The starting design was an 84-residue helical minibinder set against a HEAT repeat-containing protein from Glycomyces harbinensis, possibly a single domain of it.

Target sequence: MGLMQSGDPQNQEEGFANLLSLAGENIAALVEEFGAEDRDLGLRRWLLELIASAKTAGAIPILKEQLASSDEMLRYWARHGLEILDTKQSRTIL

Starting binder sequence: DEKKEAKRARRFREAFSIVLSGDFVTEFSKALKKLNEKREPELAVEGIIAFAKLMNAAEKGDVSEGLEAFLEFLEKLLEEAEKQ

Predicted complex (target, then binder):
């Protein structure tokens, strides 16, 4: 068996997609962590990006709230998450 | 929108290549999936959060501190695996 392991960027993106799937299955805990983090704006942006990208209805309340955020990137991820969800509830909010 | 998603993907690769190599993110995500399947979702969530903290630290150029926090999580993961 001589398969070469690859440092291929696609493998890195695949790993991130796996993390997003797990985030969706555990969305309530991520939302709680986001709400508790009030000091590091960069971390808040990463957490909301994961929450928004998880494509789960459980994210809708926090995404709706963050549409009014003073931070441009949090507003962006909030809108993006609601757009990709494409549910009756998320479309009504937008 | 598509530009921001492409920019994020590039930022992800740049941050990851600074800190980690090869298929680490893939193997890390597989380990977290196994934890979730074995009904240890709280530890799987801690892993996702640790990853977000590592990426944030890498973006700030504070790679060594973020890596230390991430390695601390990996030690916790290994301890839980030994109890199974």
């Amino acid at each position: 068996m001589g398969l070469m392991q690859s440092g291929d960027p696609q493998n890195q993106e695949e790993g991130f997609a796996n993390l997003l799937s797990l985030a969706g299955e555990n969305i309530a805990a991520l939302v709680e962590e986001f709400g508790a983090e009030d000091r590091d704006l960069g971390l808040r942006r990463w957490l909301l990006e994961l929450i928004a990208s998880a494509k789960t209805a459980g994210a809708i309340p926090i995404l709706k709230e963050q549409l009014a955020s003073s931070d441009e990137m949090l507003r962006y991820w909030a809108r993006h998450g609601l757009e990709i969800l494409d549910t009756k509830q998320s479309r009504t909010i937008l | 929108d598509e530009k921001k998603e492409a920019k994020r993907a590039r930022r992800f690769r740049e941050a990851f290549s600074i800190v980690l190599s090869g298929d680490f993110v893939t193997e890390f995500s597989k380990a977290l999936k196994k934890l979730n399947e074995k009904r240890e979702p709280e530890l799987a969530v801690e892993g996702i959060i640790a990853f977000a903290k590592l990426m944030n630290a890498a973006e700030k150029g504070d790679v060594s501190e973020g890596l230390e926090a991430f390695l601390e999580f990996l030690e916790k993961l290994l301890e839980e695996a030994e109890k199974q």

All structures and binding outcomes here were computational estimates, and none was measured in an experiment.

The binder sat on the target mainly through helices 2 and 3. Helix 2 ran along the target's Gly15, Asn18, Leu19 and Leu22, ending in hydrogen bonds to Glu25 and Asn26. Helix 3 covered the target's Phe16, Leu30, Leu43 and Trp46, and made polar contacts with Asp40. Helix 1 added contacts with the target's Pro9, Gln12, Glu13, Phe16 and Trp77. Each candidate was made by substituting binder residues in the incumbent, the best design so far, and was compared with it.

The first candidate combined R8A and E59K, and its computed binding went down. Arg8 in helix 1 had rested against the target's Trp77, while Glu59 in helix 3 had touched and hydrogen-bonded to the target's Trp46. Neither replacement kept a steady contact. Lysine cannot accept a hydrogen bond from an indole NH as a carboxylate can, although either loss could have been responsible. The starting design remained the incumbent.

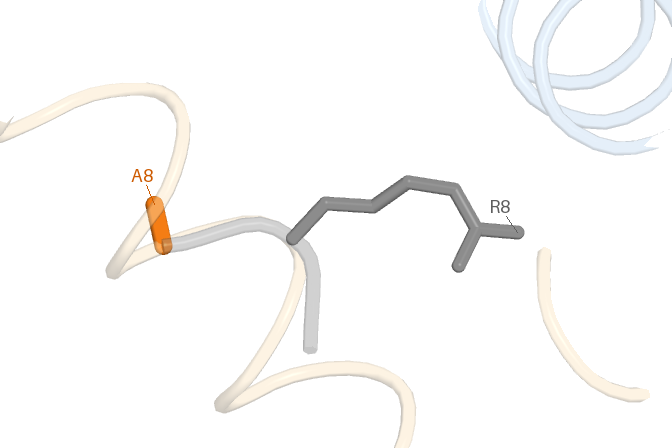
R8A, with the old binder overlaid on the new pose, the old side chain gray and the new one orange; target residues, blue in the close-ups, are too distant to appear here. In every panel, a dashed line is a polar contact in that particular model; a bond that most other predictions lack is treated as absent in the text.

With E59D and A81L, predicted affinity rose. Asp59 kept the hydrogen bond to the target's Trp46 using a shorter side chain, which may have cost less flexibility to hold in place. Position 81 in helix 4 had no steady target contact before or after, though leucine could have acted through the binder's fold. Both substitutions were carried forward.

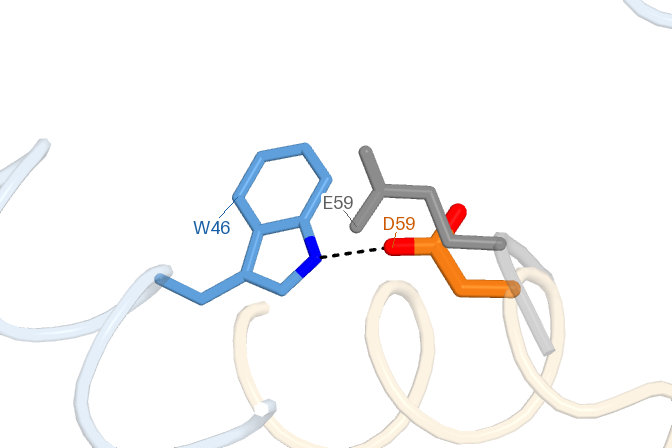
E59D beside the target's Trp46.

S21N, N36F and N56Q together were predicted to be severely damaging, and were dropped. The complex could not be modelled with confidence, so the new contacts were unknown. Ser21, in a loop, had made no steady contact. Asn36 had hydrogen-bonded to the target's Glu25 and Asn26, which a phenylalanine side chain cannot do. Asn56 had bonded to the target's Asp40 and the backbone of Leu43, an arrangement that the longer glutamine may have overshot.

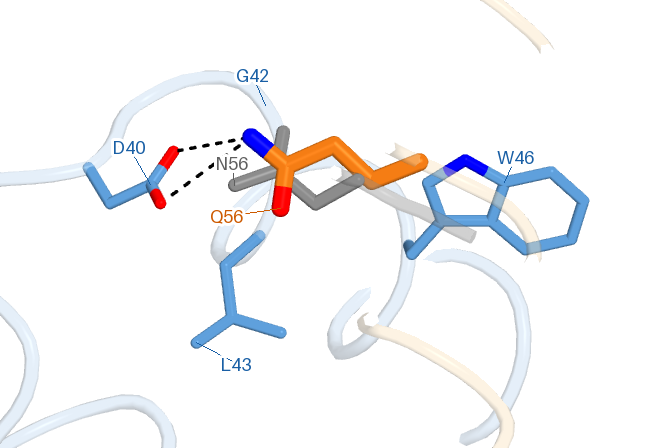
N56Q with the target's Asp40, Gly42, Leu43 and Trp46.

S21A and K33R left computed binding about level. In helix 2, Lys33 had lain against the target's Asn18 and Leu22, whereas Arg33 hydrogen-bonded to the target's Ser21 and formed a salt bridge with Glu25. The binder's Ala21 only grazed the target's Gln12. The new polar contacts seemed merely to offset the lost packing, and the incumbent stayed.

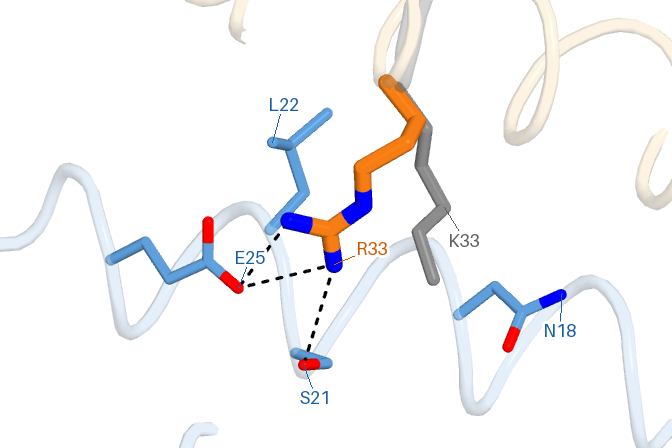
K33R with the target's Asn18, Ser21, Leu22 and Glu25.

The candidate carrying L32V and M55F was predicted to bind much more weakly. Val32 in helix 2 still met the target's Leu22, and Phe55 in helix 3 still met Trp46, so the contacts did little to explain the drop. The shorter valine, which also suits helices less well than leucine, may have fitted loosely, but its effect could not be separated from that of the new ring. Neither was kept.

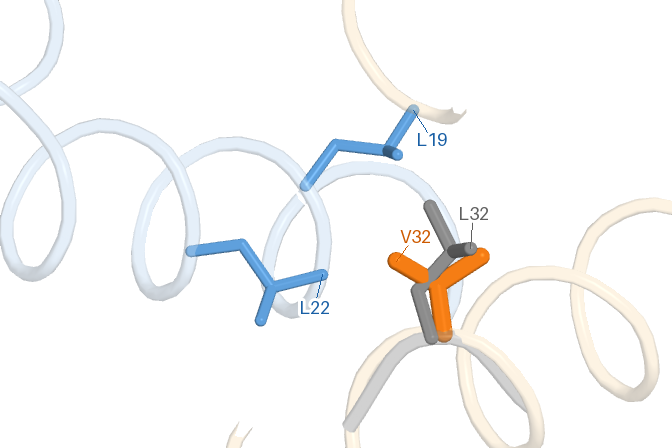
L32V near the target's Leu19 and Leu22.

V45A and F51W, both in helix 3, were predicted to stabilize the complex. In the incumbent, Phe51 had reached only the target's Leu19. Trp51 spread across Leu3, Phe16, Leu19, Trp46 and Leu50, suggesting that the larger ring filled a hydrophobic hollow. Ala45 kept contact with the target's Asn26 and gave up Ala29. Elsewhere, the binder's Thr26 gained a hydrogen bond to the backbone of target Gly15, and Lys53 a salt bridge with target Glu33. Tryptophan was the likelier contributor, though it was not tested alone, and the pair became the incumbent.

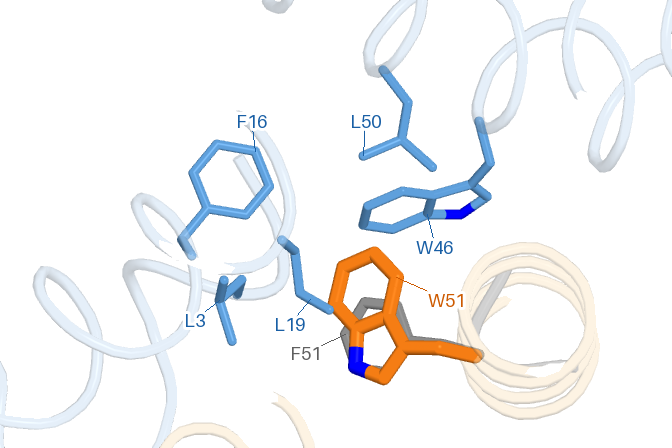
F51W among the target's Leu3, Phe16, Leu19, Trp46 and Leu50.

Next came T26S and N56H, for which predicted affinity fell. Thr26 in helix 2 had bonded to the backbone of the target's Asn11 and Gly15 and touched Glu14; serine only rested against Asn11. His56 kept the hydrogen bond to the target's Asp40 but lost the one to the Leu43 backbone, and the binder's Lys60 lost its salt bridge with Asp40. Polar anchoring had thinned on both helices, which plausibly explained the result. The candidate was set aside.

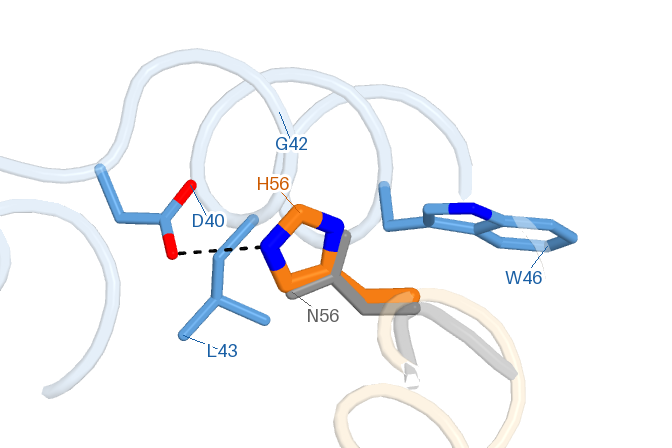
N56H with the target's Asp40, Gly42, Leu43 and Trp46.

V25T with M55Y was predicted to be tolerated, without a gain, so the incumbent held. Threonine, close to valine in shape, kept helix 2 against the target's Gly15, and Tyr55 lay on the target's Trp46 as methionine had. An aromatic ring could evidently fit at position 55. This shifted suspicion for the earlier L32V and M55F result toward Val32, although both the ring and the surrounding design differed.

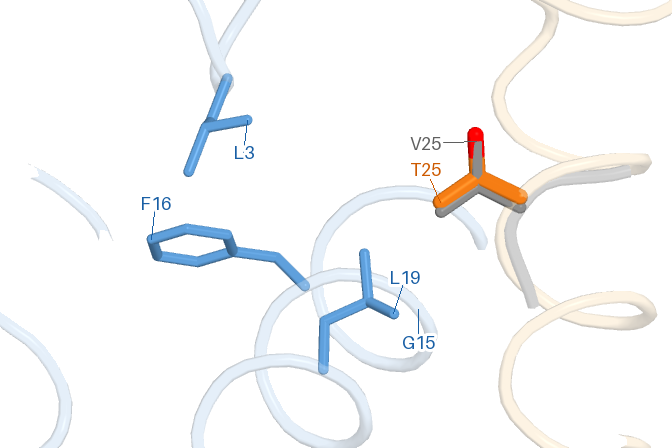
V25T near the target's Leu3, Gly15, Phe16 and Leu19.

When W51Y was paired with D59E, computed binding went down. Tyr51 retained only the target's Leu19 from the broad patch that tryptophan had covered. Glu59 still hydrogen-bonded to the target's Trp46 but no longer packed against it. The smaller, more polar ring probably left the hollow underfilled, though the return to glutamate may also have cost something. Trp51 and Asp59 stayed.

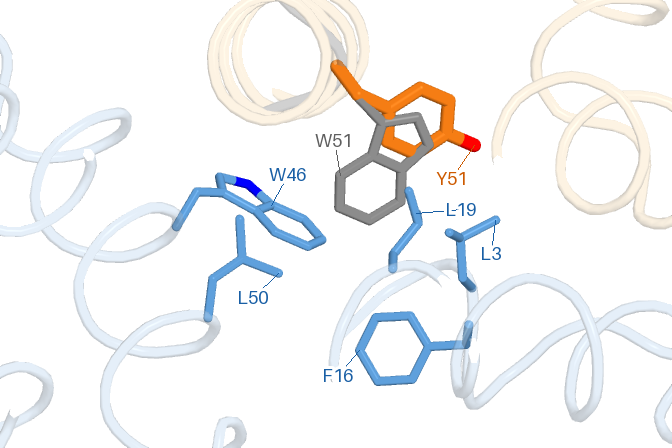
W51Y among the target's Leu3, Phe16, Leu19, Trp46 and Leu50.

A45R, I48T and D59T, all in helix 3, were predicted to destabilize the complex greatly, and were discarded. No reliable binding arrangement emerged, so any explanation rested on the old contacts. Arginine added bulk and charge where alanine had sat against the target's Asn26. Threonine put a hydroxyl where Ile48 had met the target's nonpolar Leu22 and Leu30, and D59T removed the carboxylate that had bonded to Trp46.

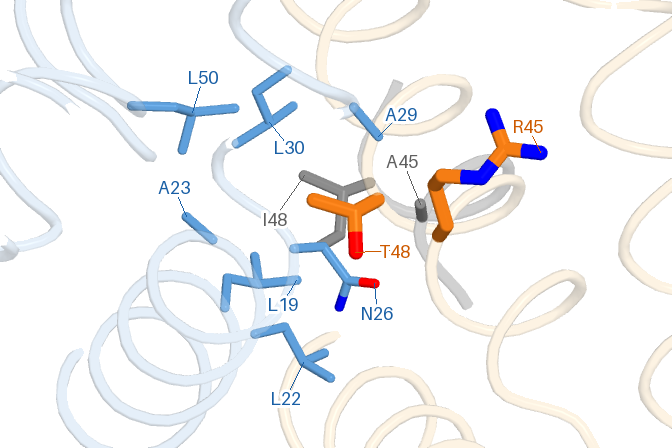
I48T and A45R near the target's Leu22, Asn26, Ala29 and Leu30.

D23F and N36D, at opposite ends of helix 2, were predicted to weaken binding. Asp23 had hydrogen-bonded to the target's Asn11, despite lying near the like-charged Asp8, and phenylalanine made no steady contact in its place. Asp36 still touched the target's Leu22, but it replaced an amide that had bonded to Glu25 with a negative charge likely to repel it. Neither was adopted.

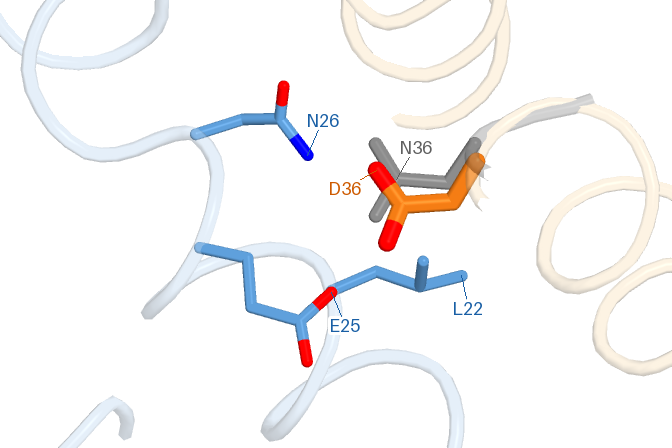
N36D with the target's Leu22, Glu25 and Asn26.

The combination of T26N, I48V and S64K was predicted to be advantageous. The binder's Asn26 hydrogen-bonded to the target's Asn11 and lay against Asn11 and Glu14, replacing threonine's bonds to the backbone. Val48 preserved the nonpolar contacts with the target's Leu22 and Leu30, while position 64 in helix 4 still had no steady contact.

The start of helix 2 also engaged the target's N-terminal loop. Binder Gly22 formed a backbone-to-backbone hydrogen bond with target Ser6, binder Asp23 bonded to the backbone of target Asp8, and binder Val25 met target Met4. This added grip may have accounted for the gain, but no single substitution could be credited. All three entered the incumbent.

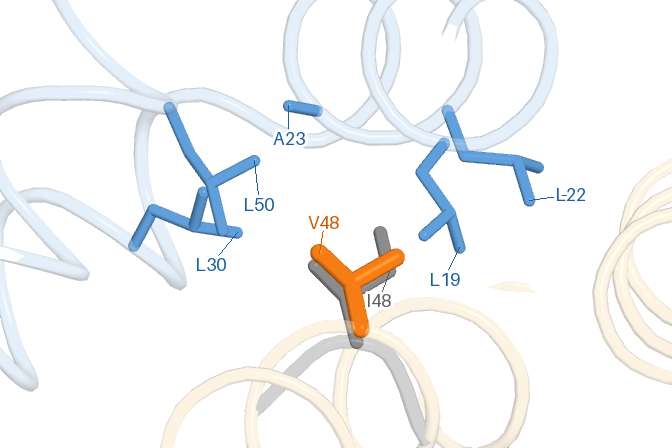
I48V near the target's Leu19, Leu22, Ala23, Leu30 and Leu50.

With E14K and P41K, predicted affinity fell steeply. Position 14 in helix 1 had no steady contact in either form, and position 41 only brushed the target's Asn26, so local contacts offered no explanation. However, the binder's Gly22, Asp23 and Val25 lost their hold on the target's N-terminal loop. Removing the proline at the start of helix 3, or reversing a charge, may have altered how the helices sat. The incumbent was retained.

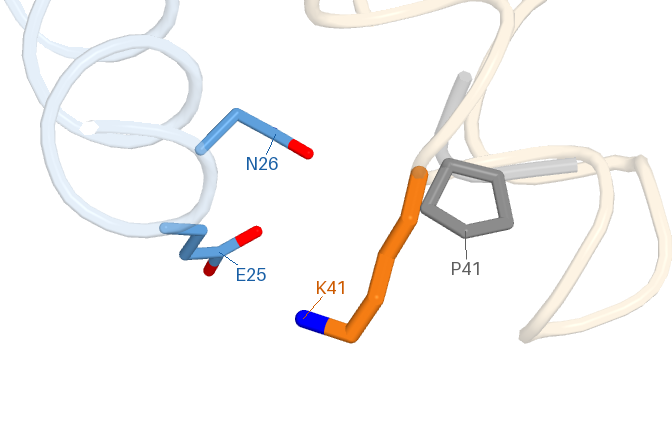
P41K near the target's Glu25 and Asn26.

A15L and N56S made little difference to computed binding and were not taken up. Position 15 in helix 1 had no steady target contact either way. Ser56 no longer touched the target's Gly42, yet it kept the hydrogen bonds to Asp40 and the Leu43 backbone. A small polar side chain therefore seemed sufficient here if it preserved both.

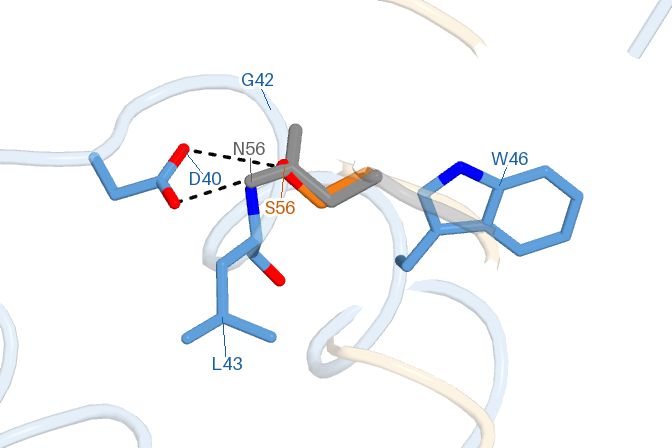
N56S with the target's Asp40, Gly42, Leu43 and Trp46.

For V25F, N56S and E65K, computed binding went down. Phe25 added the target's Phe16 and Leu19 to valine's contacts with Met4 and Gly15, but the binder's Gly22 and Asp23 lost their bonds to the target's loop backbone. Ser56 again kept its hydrogen bonds, and position 65 in helix 4 had no steady contact. The bulky ring may have pushed the start of helix 2 out of place, although an indirect effect of Lys65 was possible. The incumbent was unchanged.

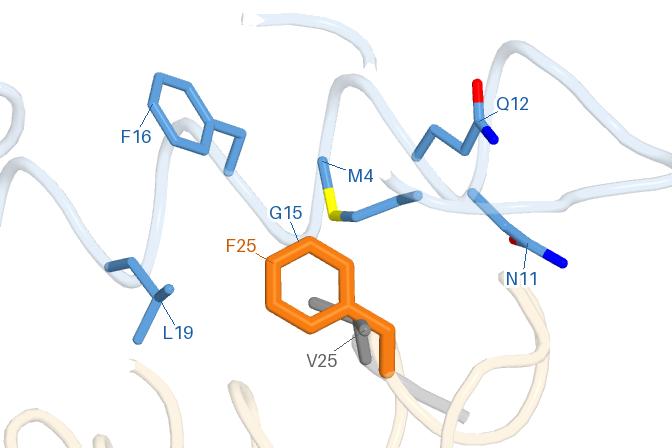
V25F near the target's Met4, Gly15, Phe16 and Leu19.

L20K together with S29T was predicted to be damaging. Leu20, at the end of helix 1, had lightly touched the target's Leu3 and Met4, and lysine did not. Thr29 in helix 2 picked up the target's Leu22 but lost serine's contact with Gly15 and its hydrogen bond to Asn18. The binder's Asp23 and Val25 also slipped from the target's loop. Either a charge beside nonpolar residues or an extra methyl in a close fit could have been the cause, and both substitutions were dropped.

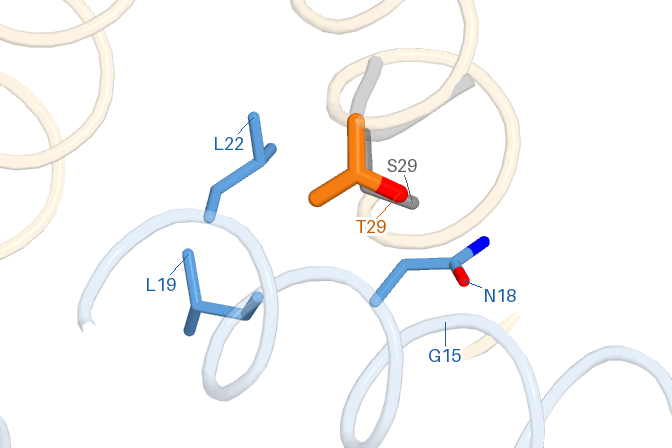
S29T with the target's Gly15, Asn18, Leu19 and Leu22.

The candidate with A15L, P41K and F70M was predicted to bind more weakly and was not kept. Positions 15 and 70 made no steady target contact, and Lys41, like proline, only skimmed the target's Asn26. The binder again lost its contacts with the target's Met4, Ser6 and Asp8. Seeing this twice with P41K suggested a structural role for the proline, though replacing Phe70 in helix 4 could also have disturbed the fold.

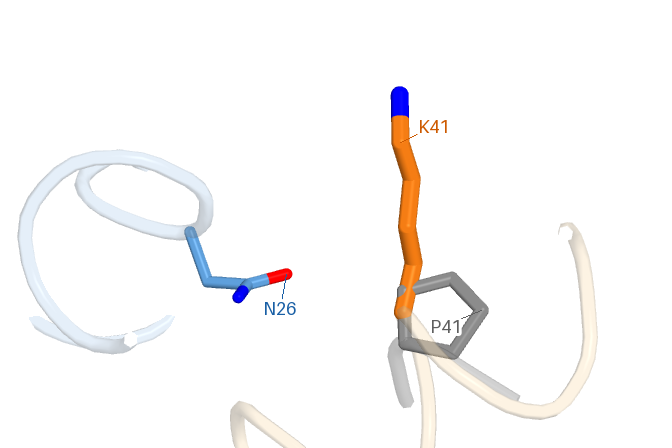
P41K beside the target's Asn26.

L20K, N36K and D59E sent computed binding sharply down. Lys36 formed a salt bridge with the target's Glu25, but gave up asparagine's packing on Leu22 and its hydrogen bond to Asn26. Glu59 kept its contacts with the target's Trp46. Lys20 again lost touch with the target's Leu3 and Met4, and the start of helix 2 released the target's loop. The salt bridge apparently could not make up for these losses, and the incumbent stood.

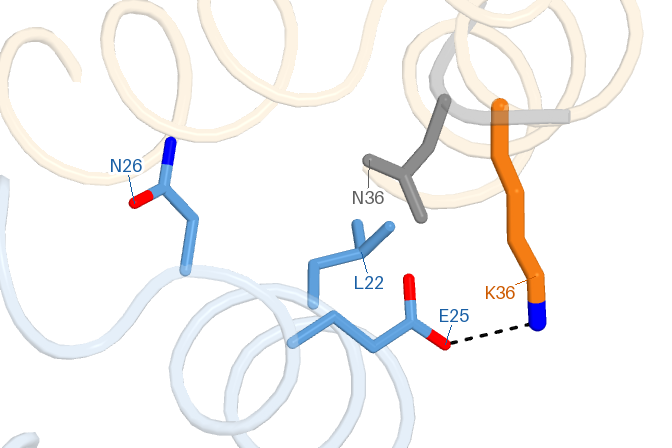
N36K with the target's Leu22, Glu25 and Asn26.

R39I and N56S were predicted to be roughly neutral. Position 39, in the loop between helices 2 and 3, had no steady target contact as either residue. Ser56 once more bonded to the target's Asp40 and the Leu43 backbone, supporting serine as a workable alternative to asparagine. With no gain, neither was carried forward.

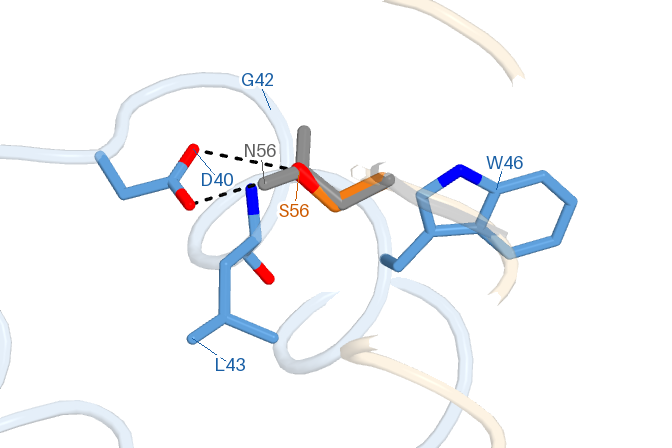
N56S near the target's Asp40, Gly42, Leu43 and Trp46.

The best design overall carried T26N, V45A, I48V, F51W, E59D, S64K and A81L. Its interface was modelled with confidence, and it was predicted to bind much more tightly than the starting design.

Final binder sequence: DEKKEAKRARRFREAFSIVLSGDFVNEFSKALKKLNEKREPELAAEGVIAWAKLMNAADKGDVKEGLEAFLEFLEKLLEELEKQ

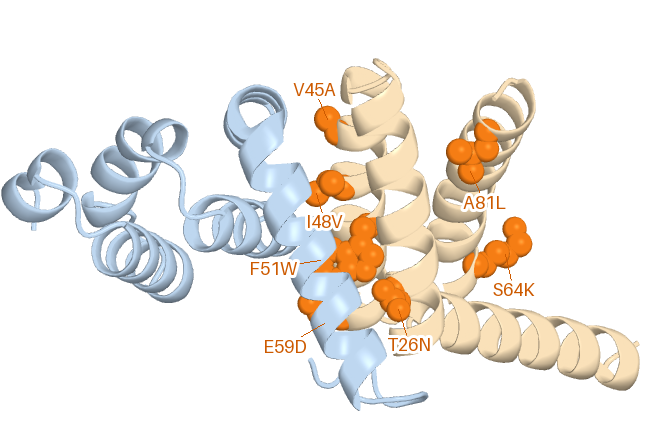
The whole final complex, with the target pale blue, the binder pale orange and the side chains that differ from the start shown as orange spheres.

Against this target, the predictions favored a hydrophobic center held between polar anchors, though substitutions were always tested in groups. At the center, they favored tryptophan at binder position 51, spanning the target's Met4, Phe16, Leu19, Trp46 and Leu50. Around it, they favored leucine at 32 and valine or isoleucine at 48 against the target's Leu22, a small residue at 45, and methionine or tyrosine at 55 on the target's Trp46.

Along helix 2, the favored pattern was Gly22 and Asp23 bonded to the target's loop backbone, a compact residue at 25, Asn26 facing target Asn11, Ser29 facing target Asn18, and a neutral amide at 36 facing target Glu25 and Asn26. Along helix 3, it was asparagine or serine at 56 bridging the target's Asp40 and Leu43 backbone, aspartate at 59 for target Trp46, and lysines at 53 and 60 for target Glu33 and Asp40.

The predictions argued against a smaller ring at 51, a polar residue at 48, bulk at 25, 45 or 56, and a charge or ring at 36. They also disfavored candidates that replaced the binder's Leu20 or Pro41, even though both lay at the fringe of the interface. New side-chain contacts and salt bridges did not raise predicted affinity when they came at the cost of the backbone hydrogen bonds to the target's N-terminal loop.